# Nanobody replacements against a Methanospirillum transcriptional regulator

A histidine on a helix, with an arginine beside it, marked the binding site on this transcriptional regulator from Methanospirillum. The site also took in small nonpolar side chains, an acidic loop and strands bearing a phenylalanine.

Target sequence, possibly a single domain of the protein: MRKDDFLEIIHATADLNSQTVSLIRIMILWALNDVSPDGVTARHLKGALQVHEGSLYSNLDALERMGYIQSQMTRFESKEIKMYTITPAGLEEWKKLSRWFQMITRCHEDGQ

Starting nanobody: QVQLQESGGGLVQAGGSLRLSCTYSGQISSWYTMGWFRQAPGKERETVATIFWVDGDTQYADAVKGRFTISRDNAKDTVYLEMNSLKPEDTAVYYCASNKGYKIGTDYSNWGQGTQVTVSS

Computed backbone of the complex, before any changes:
């Protein structure tokens, strides 16, 4: 292991918000990053991630309180639909998480 | 990316039926929304029906509820619009579109070329 890699991993770890490091929160951020700038509903997330409804809503609330996702009501005809989207802060935290995963798994290929 | 081709448009008498097909090629993931849209001369493009890929969740414009049905056949890479009880006001160019993410409006990222549907009285 190169000295620069070790220090970069330690600094990247310290820069993460550890409150985002759970399977369901990582999967929510992953999904919302993937569809950004659009969003999905809680029903879509529940079905796609195969999680319990109560666990999903508590973790959506937590990520929203952290400022990483936001919800807004939108209308189609006479129906109101609650949409979740990732915020700019959420996109940045996801980038930190993604980079961190690449660093610790040695998925870092630079064509040396 | 995703390529879309509509077919099945034509001339039909009021009260008649027609089925539109949209064949897609390229990668469709669980988060995609596909839909049918229409634009009559002098009017803005409007949503007709959409389907969300992961769970088959559908939305319909009020004007077509009970008359039109959106469906898909994954084996044929095709999305359908079954149109029944057609009215002259259904006359429009019909477009197939796809979008990564659940989309409510008409700002979809990928569009077919359109197929004309004309309903005569």

Numbering ran sequentially along each chain, without an antibody scheme. Every structure and outcome here reflected a computed picture of the interface, not an experimental measurement.

In the starting model, that histidine, target His44, touched binder Trp31 in CDR1, Phe52 and Asp57 in CDR2, and Tyr102 in CDR3. Its neighbor Arg43 formed salt bridges with binder Asp55 and Asp57. CDR3 lysines paired with target Asp34 and Asp38, while binder Thr47, Gln59 and Ile104 gathered around target Phe76. Each step was made on the incumbent, the best design so far, and compared with it.

## Step 1: I104Y

I104Y ranked lower than the starting design and was dropped. In CDR3, Ile104 had rested on target Thr74, Phe76 and Ile81. Tyrosine kept Thr74 but exchanged the others for Met83. Its long, flat side chain probably suited this strand surface less well than a compact one.

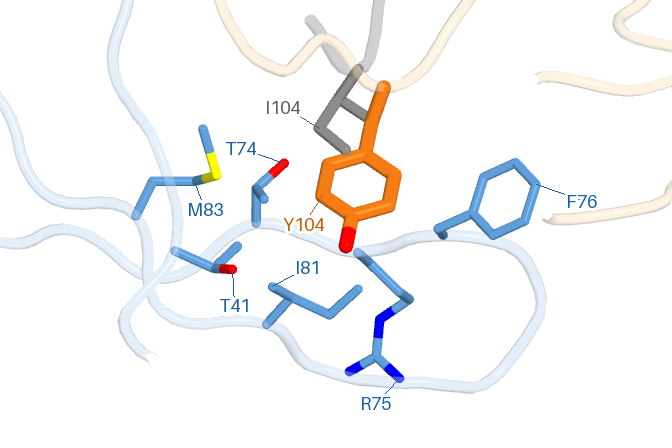
I104Y near target Thr74, Phe76, Ile81 and Met83, with the old side chain gray, the new one orange and target residues blue. Dashes in these pictures mark polar contacts in a single prediction; only those that persist from model to model count as bonds in the text.

## Step 2: D57W + N99E

D57W + N99E gave a far poorer predicted binder, and the incumbent stayed. Binder Asp57 had formed a salt bridge with target Arg43 and a hydrogen bond with His44, while Asn99 in CDR3 had hydrogen-bonded to target Asp38. The variant could not be placed reliably. Removing a charge pair and putting an acid near Asp38 were both plausible causes.

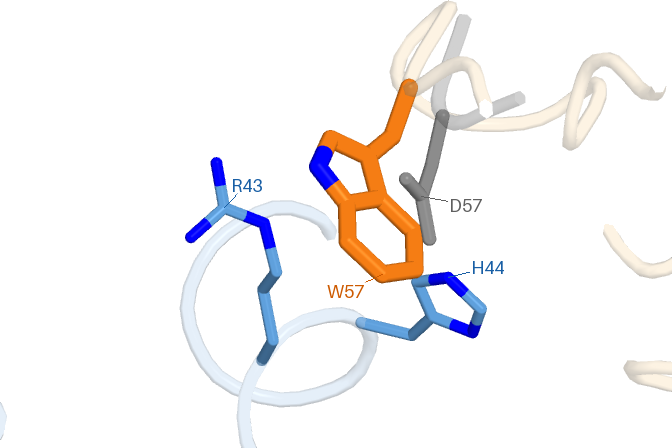
D57W beside target Arg43 and His44.

## Step 3: F52L + G101Y

Predicted affinity fell sharply with F52L + G101Y, and neither was kept. Binder Phe52 had lain against target Val40 and His44, and Gly101 in CDR3 had only grazed target Val35, Asp38 and Gly39. No dependable complex emerged. Leucine may have covered the histidine less well than a ring, or tyrosine may have crowded the target loop.

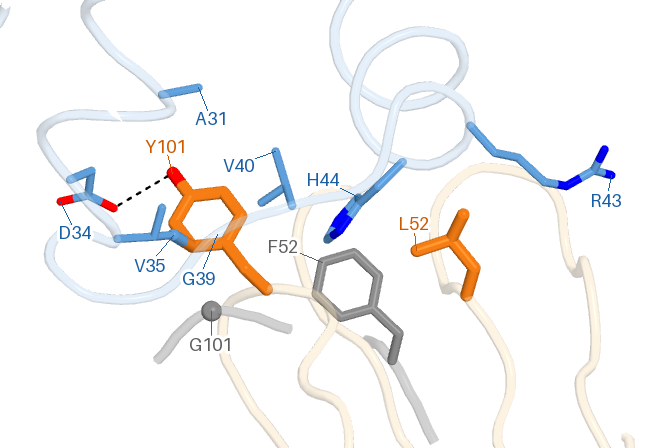
F52L + G101Y among target Val35, Gly39, Val40 and His44.

## Step 4: D57R + N99D

D57R + N99D was computed to be strongly unfavorable and was discarded. The binding geometry became uncertain, leaving only the old contacts as a guide. Binder position 57 now offered a positive charge to target Arg43, and position 99 a negative charge to target Asp38. Either repulsion could have accounted for the result.

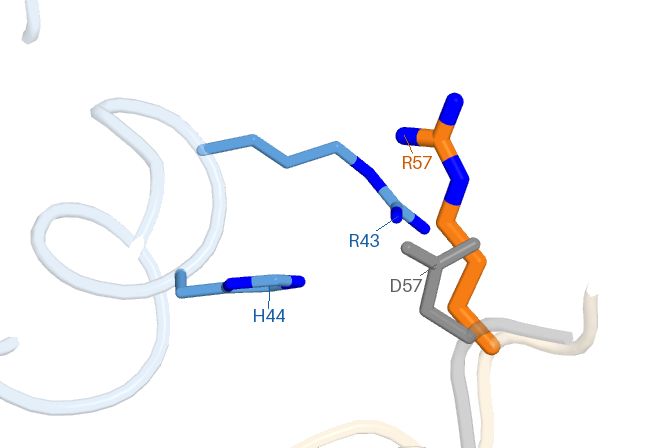
D57R near target Arg43 and His44, with the variant laid onto the earlier design's pose.

## Step 5: K100V

K100V left predicted affinity about level, so the starting design remained the incumbent. In CDR3, Lys100 had leaned on target Asp34 and formed a salt bridge with it, whereas valine touched target Val35. Either the nonpolar contact made up for the charge pair, or that pair had contributed little.

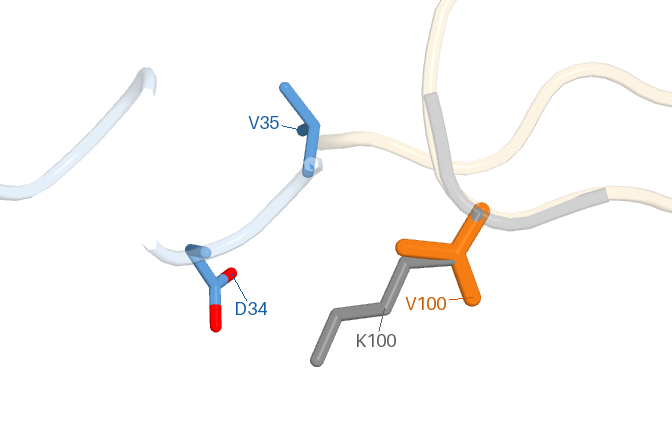
K100V beside target Asp34 and Val35.

## Step 6: D57Q + Y102L

The D57Q + Y102L variant ranked far lower and was set aside. Binder Tyr102 had spanned target Val40, Thr41, His44, Ile81 and Met83, with a backbone-to-backbone hydrogen bond to Gly39. The prediction did not settle on a new arrangement. Leucine probably could not cover the same spread of helix, loop and strand, but glutamine also removed a charge facing target Arg43, so the costs could not be separated.

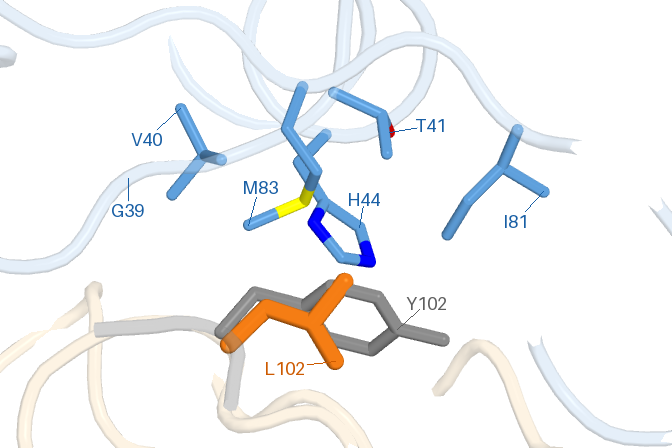
Y102L among target Val40, Thr41, His44, Ile81 and Met83.

## Step 7: V54K + I104L

V54K + I104L produced a much poorer predicted binder, leaving the incumbent in place. Val54 in CDR2 had touched target Ala48, and binder Ile104 had covered the target strands. Neither new side chain could be positioned with confidence. A charged lysine may have been unwelcome beside the nonpolar alanine, and leucine's different branching may also have mattered.

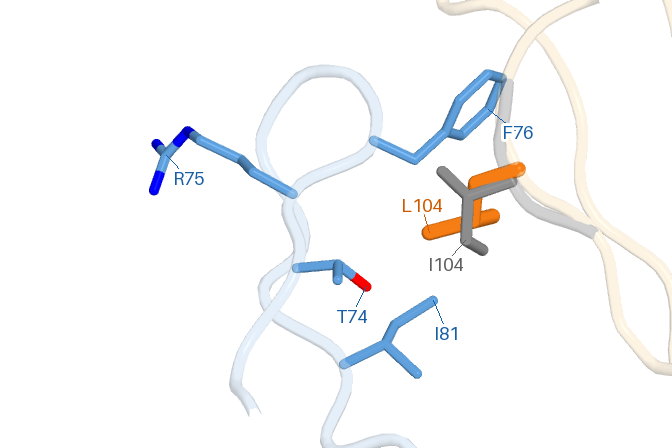
I104L near target Thr74, Phe76 and Ile81.

## Step 8: Q59S + I104L

Predicted affinity fell with Q59S + I104L, and the pair was not retained. Gln59 in CDR2 had rested against target Phe76, which the shorter serine scarcely reached. Binder Leu104 held on to Phe76 but lost target Thr74 and Ile81. Thinner coverage of the strands was a possible cause, though neither replacement was tested alone.

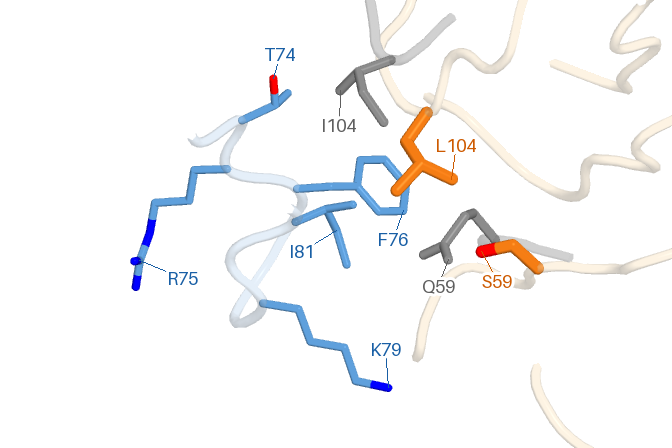
Q59S + I104L around target Thr74, Phe76 and Ile81.

## Step 9: G101V

G101V ranked higher and became the incumbent. Where glycine had only skimmed the target, valine pressed against Asp38 in the target loop. Binder Trp31 gained a hydrogen bond to target Asp34, and framework Asp62 gained a backbone hydrogen bond with target Glu77. Meanwhile, binder Asn99 lost its bond to Asp38, and binder Lys100 let go of Asp34.

A modest branched side chain may have filled spare room or restrained CDR3. As in step 5, the salt bridge to Asp34 appeared dispensable.

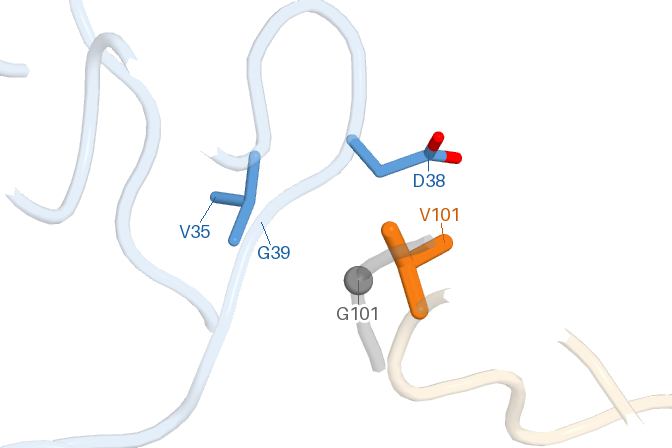
G101V beside target Val35, Asp38 and Gly39.

## Step 10: W31N

W31N was computed to be highly unfavorable, and the G101V design stood. Besides its hydrogen bond to target Asp34, binder Trp31 had covered target Ala31, Val35, Val40 and Ala48. With asparagine, no trustworthy placement was found. This single replacement suggested that the nonpolar patch needed a sizable hydrophobic partner, for which a small polar amide was no substitute.

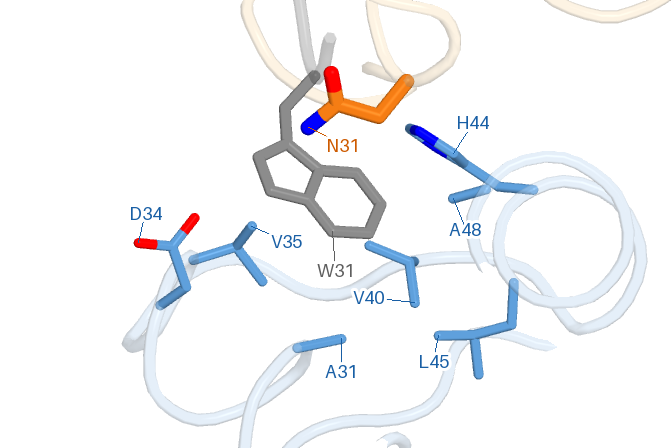
W31N among target Ala31, Asp34, Val35, Val40 and Ala48.

## Step 11: K100R + I104P

K100R + I104P gave a better predicted binder, and both joined G101V in the incumbent. Binder Lys100 had been left without a steady partner. Arginine hydrogen-bonded to the backbone of target Asp34, Val35 and Ser36, lay against Val35 and formed a salt bridge with Asp38. Binder Pro104 kept only target Thr74 from isoleucine's contacts. Elsewhere, binder Trp31, Phe52 and Tyr102 picked up packing against target Leu45, Ala48 and Ile81, respectively.

Arginine's broad guanidinium group was chemically suited to the exposed carbonyls at a helix end, and proline may have stiffened CDR3. Because they arrived together, neither could be credited alone.

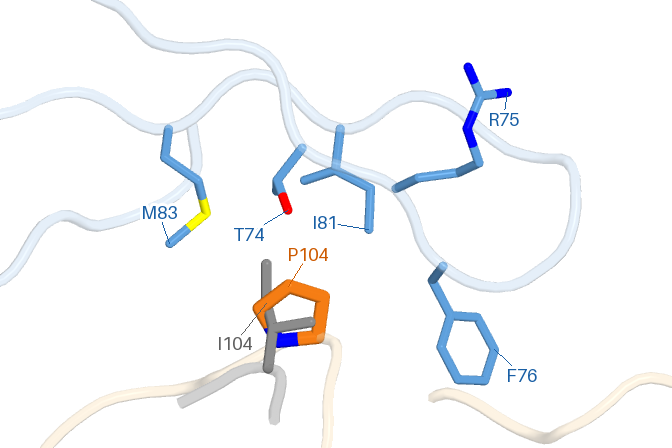
I104P near target Thr74, Phe76 and Ile81.

## Step 12: T58D + K103D

With T58D + K103D, predicted affinity fell steeply, and both were dropped. Thr58 in CDR2 had only brushed target Arg43, while Lys103 in CDR3 had formed a salt bridge with target Asp38. The variant's orientation was unresolved. Reversing the charge opposite Asp38 seemed the likelier cause, although an effect of binder Asp58 could not be excluded.

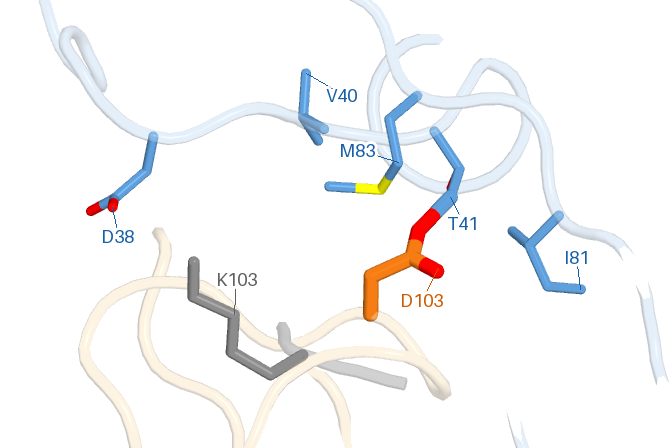
K103D near target Asp38, Val40 and Thr41.

## Step 13: T58E + Q59Y

T58E + Q59Y ranked lower than the incumbent and went no further. Binder Glu58 found no lasting partner, even though threonine had been near target Arg43. Binder Tyr59 stayed against target Phe76 and added a hydrogen bond to Glu77, while framework Asp62 lost its packing on that glutamate. This exchange did not clearly explain the decline.

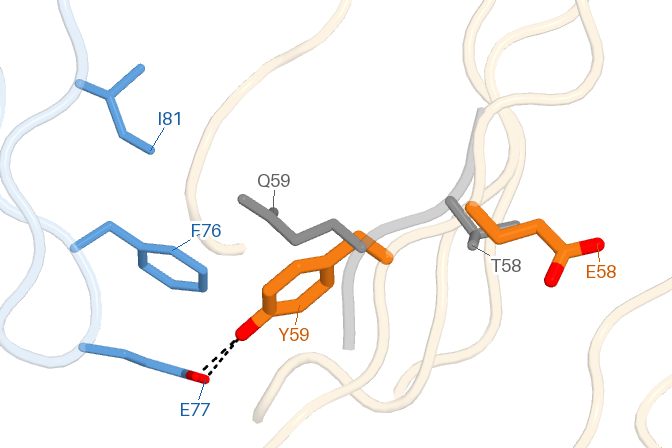
T58E + Q59Y with target Phe76, Glu77 and Ile81.

## Step 14: P104W

P104W made a far poorer predicted binder, so proline stayed. Tryptophan gave up target Thr74 and made only glancing contact with Phe76 and Glu77. Binder Tyr102 reached Phe76, but framework Thr47 lost it, and binder Phe52 and Asp57 lost packing on target Ala48 and His44, respectively. Together with step 1, this suggested that a bulky ring fitted poorly here and could disturb the wider interface.

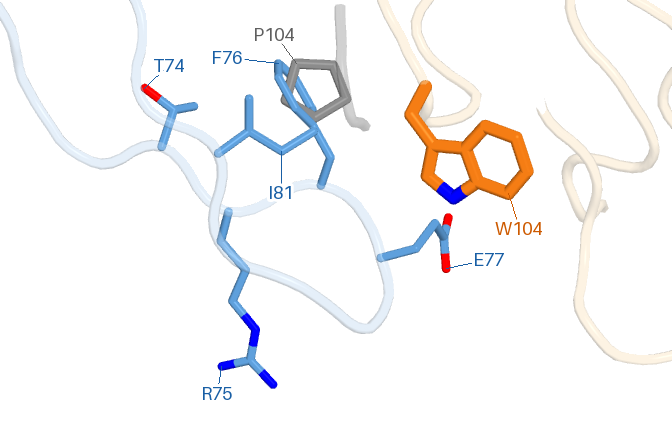
P104W near target Thr74, Phe76 and Glu77.

## Step 15: W31F + W53L

Predicted affinity rose with W31F + W53L, and the pair entered the incumbent. Binder Phe31 lost tryptophan's hydrogen bond to target Asp34, but kept target Ala31, Val35, Val40, Leu45 and Ala48 and added His44. Position 53 in CDR2 had no consistent target contact before or after. Binder Val101 gained target Val40, while binder Phe52 and Val54 lost Ala48.

The smaller ring may have seated more neatly in the nonpolar patch, though an indirect contribution from Leu53 remained possible.

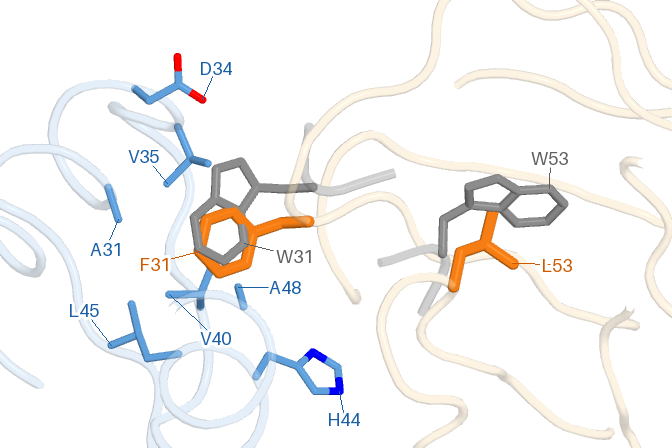
W31F + W53L with target Ala31, Val35, Val40, His44, Leu45 and Ala48.

## Step 16: F31W + F52W

F31W + F52W ranked far lower and was not adopted. Binder Phe31 had filled the nonpolar patch and shared target His44 with binder Phe52, but the variant yielded no credible complex. Since earlier incumbents had accommodated Trp31, suspicion fell on the larger ring at position 52, or on crowding between the two tryptophans.

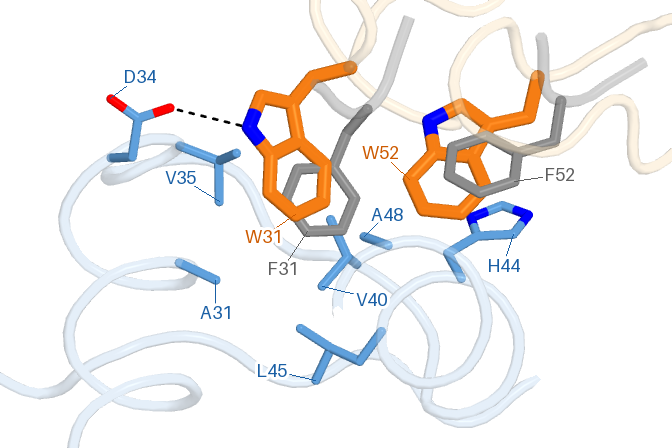
F31W + F52W around target Val35, Val40, His44 and Ala48.

## The resulting design and the target's preferences

The best design was that of step 15, carrying W31F + W53L + K100R + G101V + I104P. It ranked far higher than the start, and its interface was predicted with confidence, although binder Asp62 and Lys65 sat near like charges on target Glu77 and Lys79.

Final sequence: QVQLQESGGGLVQAGGSLRLSCTYSGQISSFYTMGWFRQAPGKERETVATIFLVDGDTQYADAVKGRFTISRDNAKDTVYLEMNSLKPEDTAVYYCASNRVYKPGTDYSNWGQGTQVTVSS

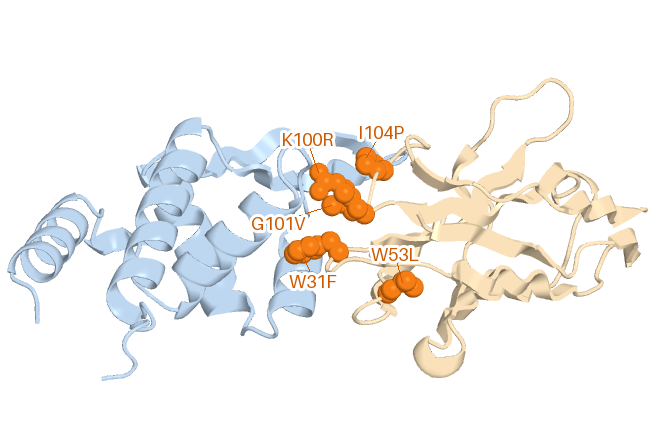
The whole final complex, with the target pale blue, the binder pale orange and side chains that differ from the start as orange spheres.

The predictions favored aromatic rings around target His44. At binder position 31 this meant a hydrophobic ring, phenylalanine in the best design, over the neighboring nonpolar patch. Binder Phe52 and Tyr102 completed the group, though they were only ever replaced in pairs.

Around that center, the favored designs matched the target's charges, with binder Asp55 and Asp57 facing Arg43, and binder Arg100 and Lys103 facing Asp38. They also placed valine at 101 against the target loop, a compact residue such as proline at 104 against the strands, and binder Thr47 and Gln59 against target Phe76.

The predictions argued most directly against a small polar residue at binder position 31 and large aromatics at 104. Paired replacements also cautioned against removing the acid at 57, adding acids at 99 or 103, putting lysine at 54 or tyrosine at 101, and exchanging the rings at 52 and 102.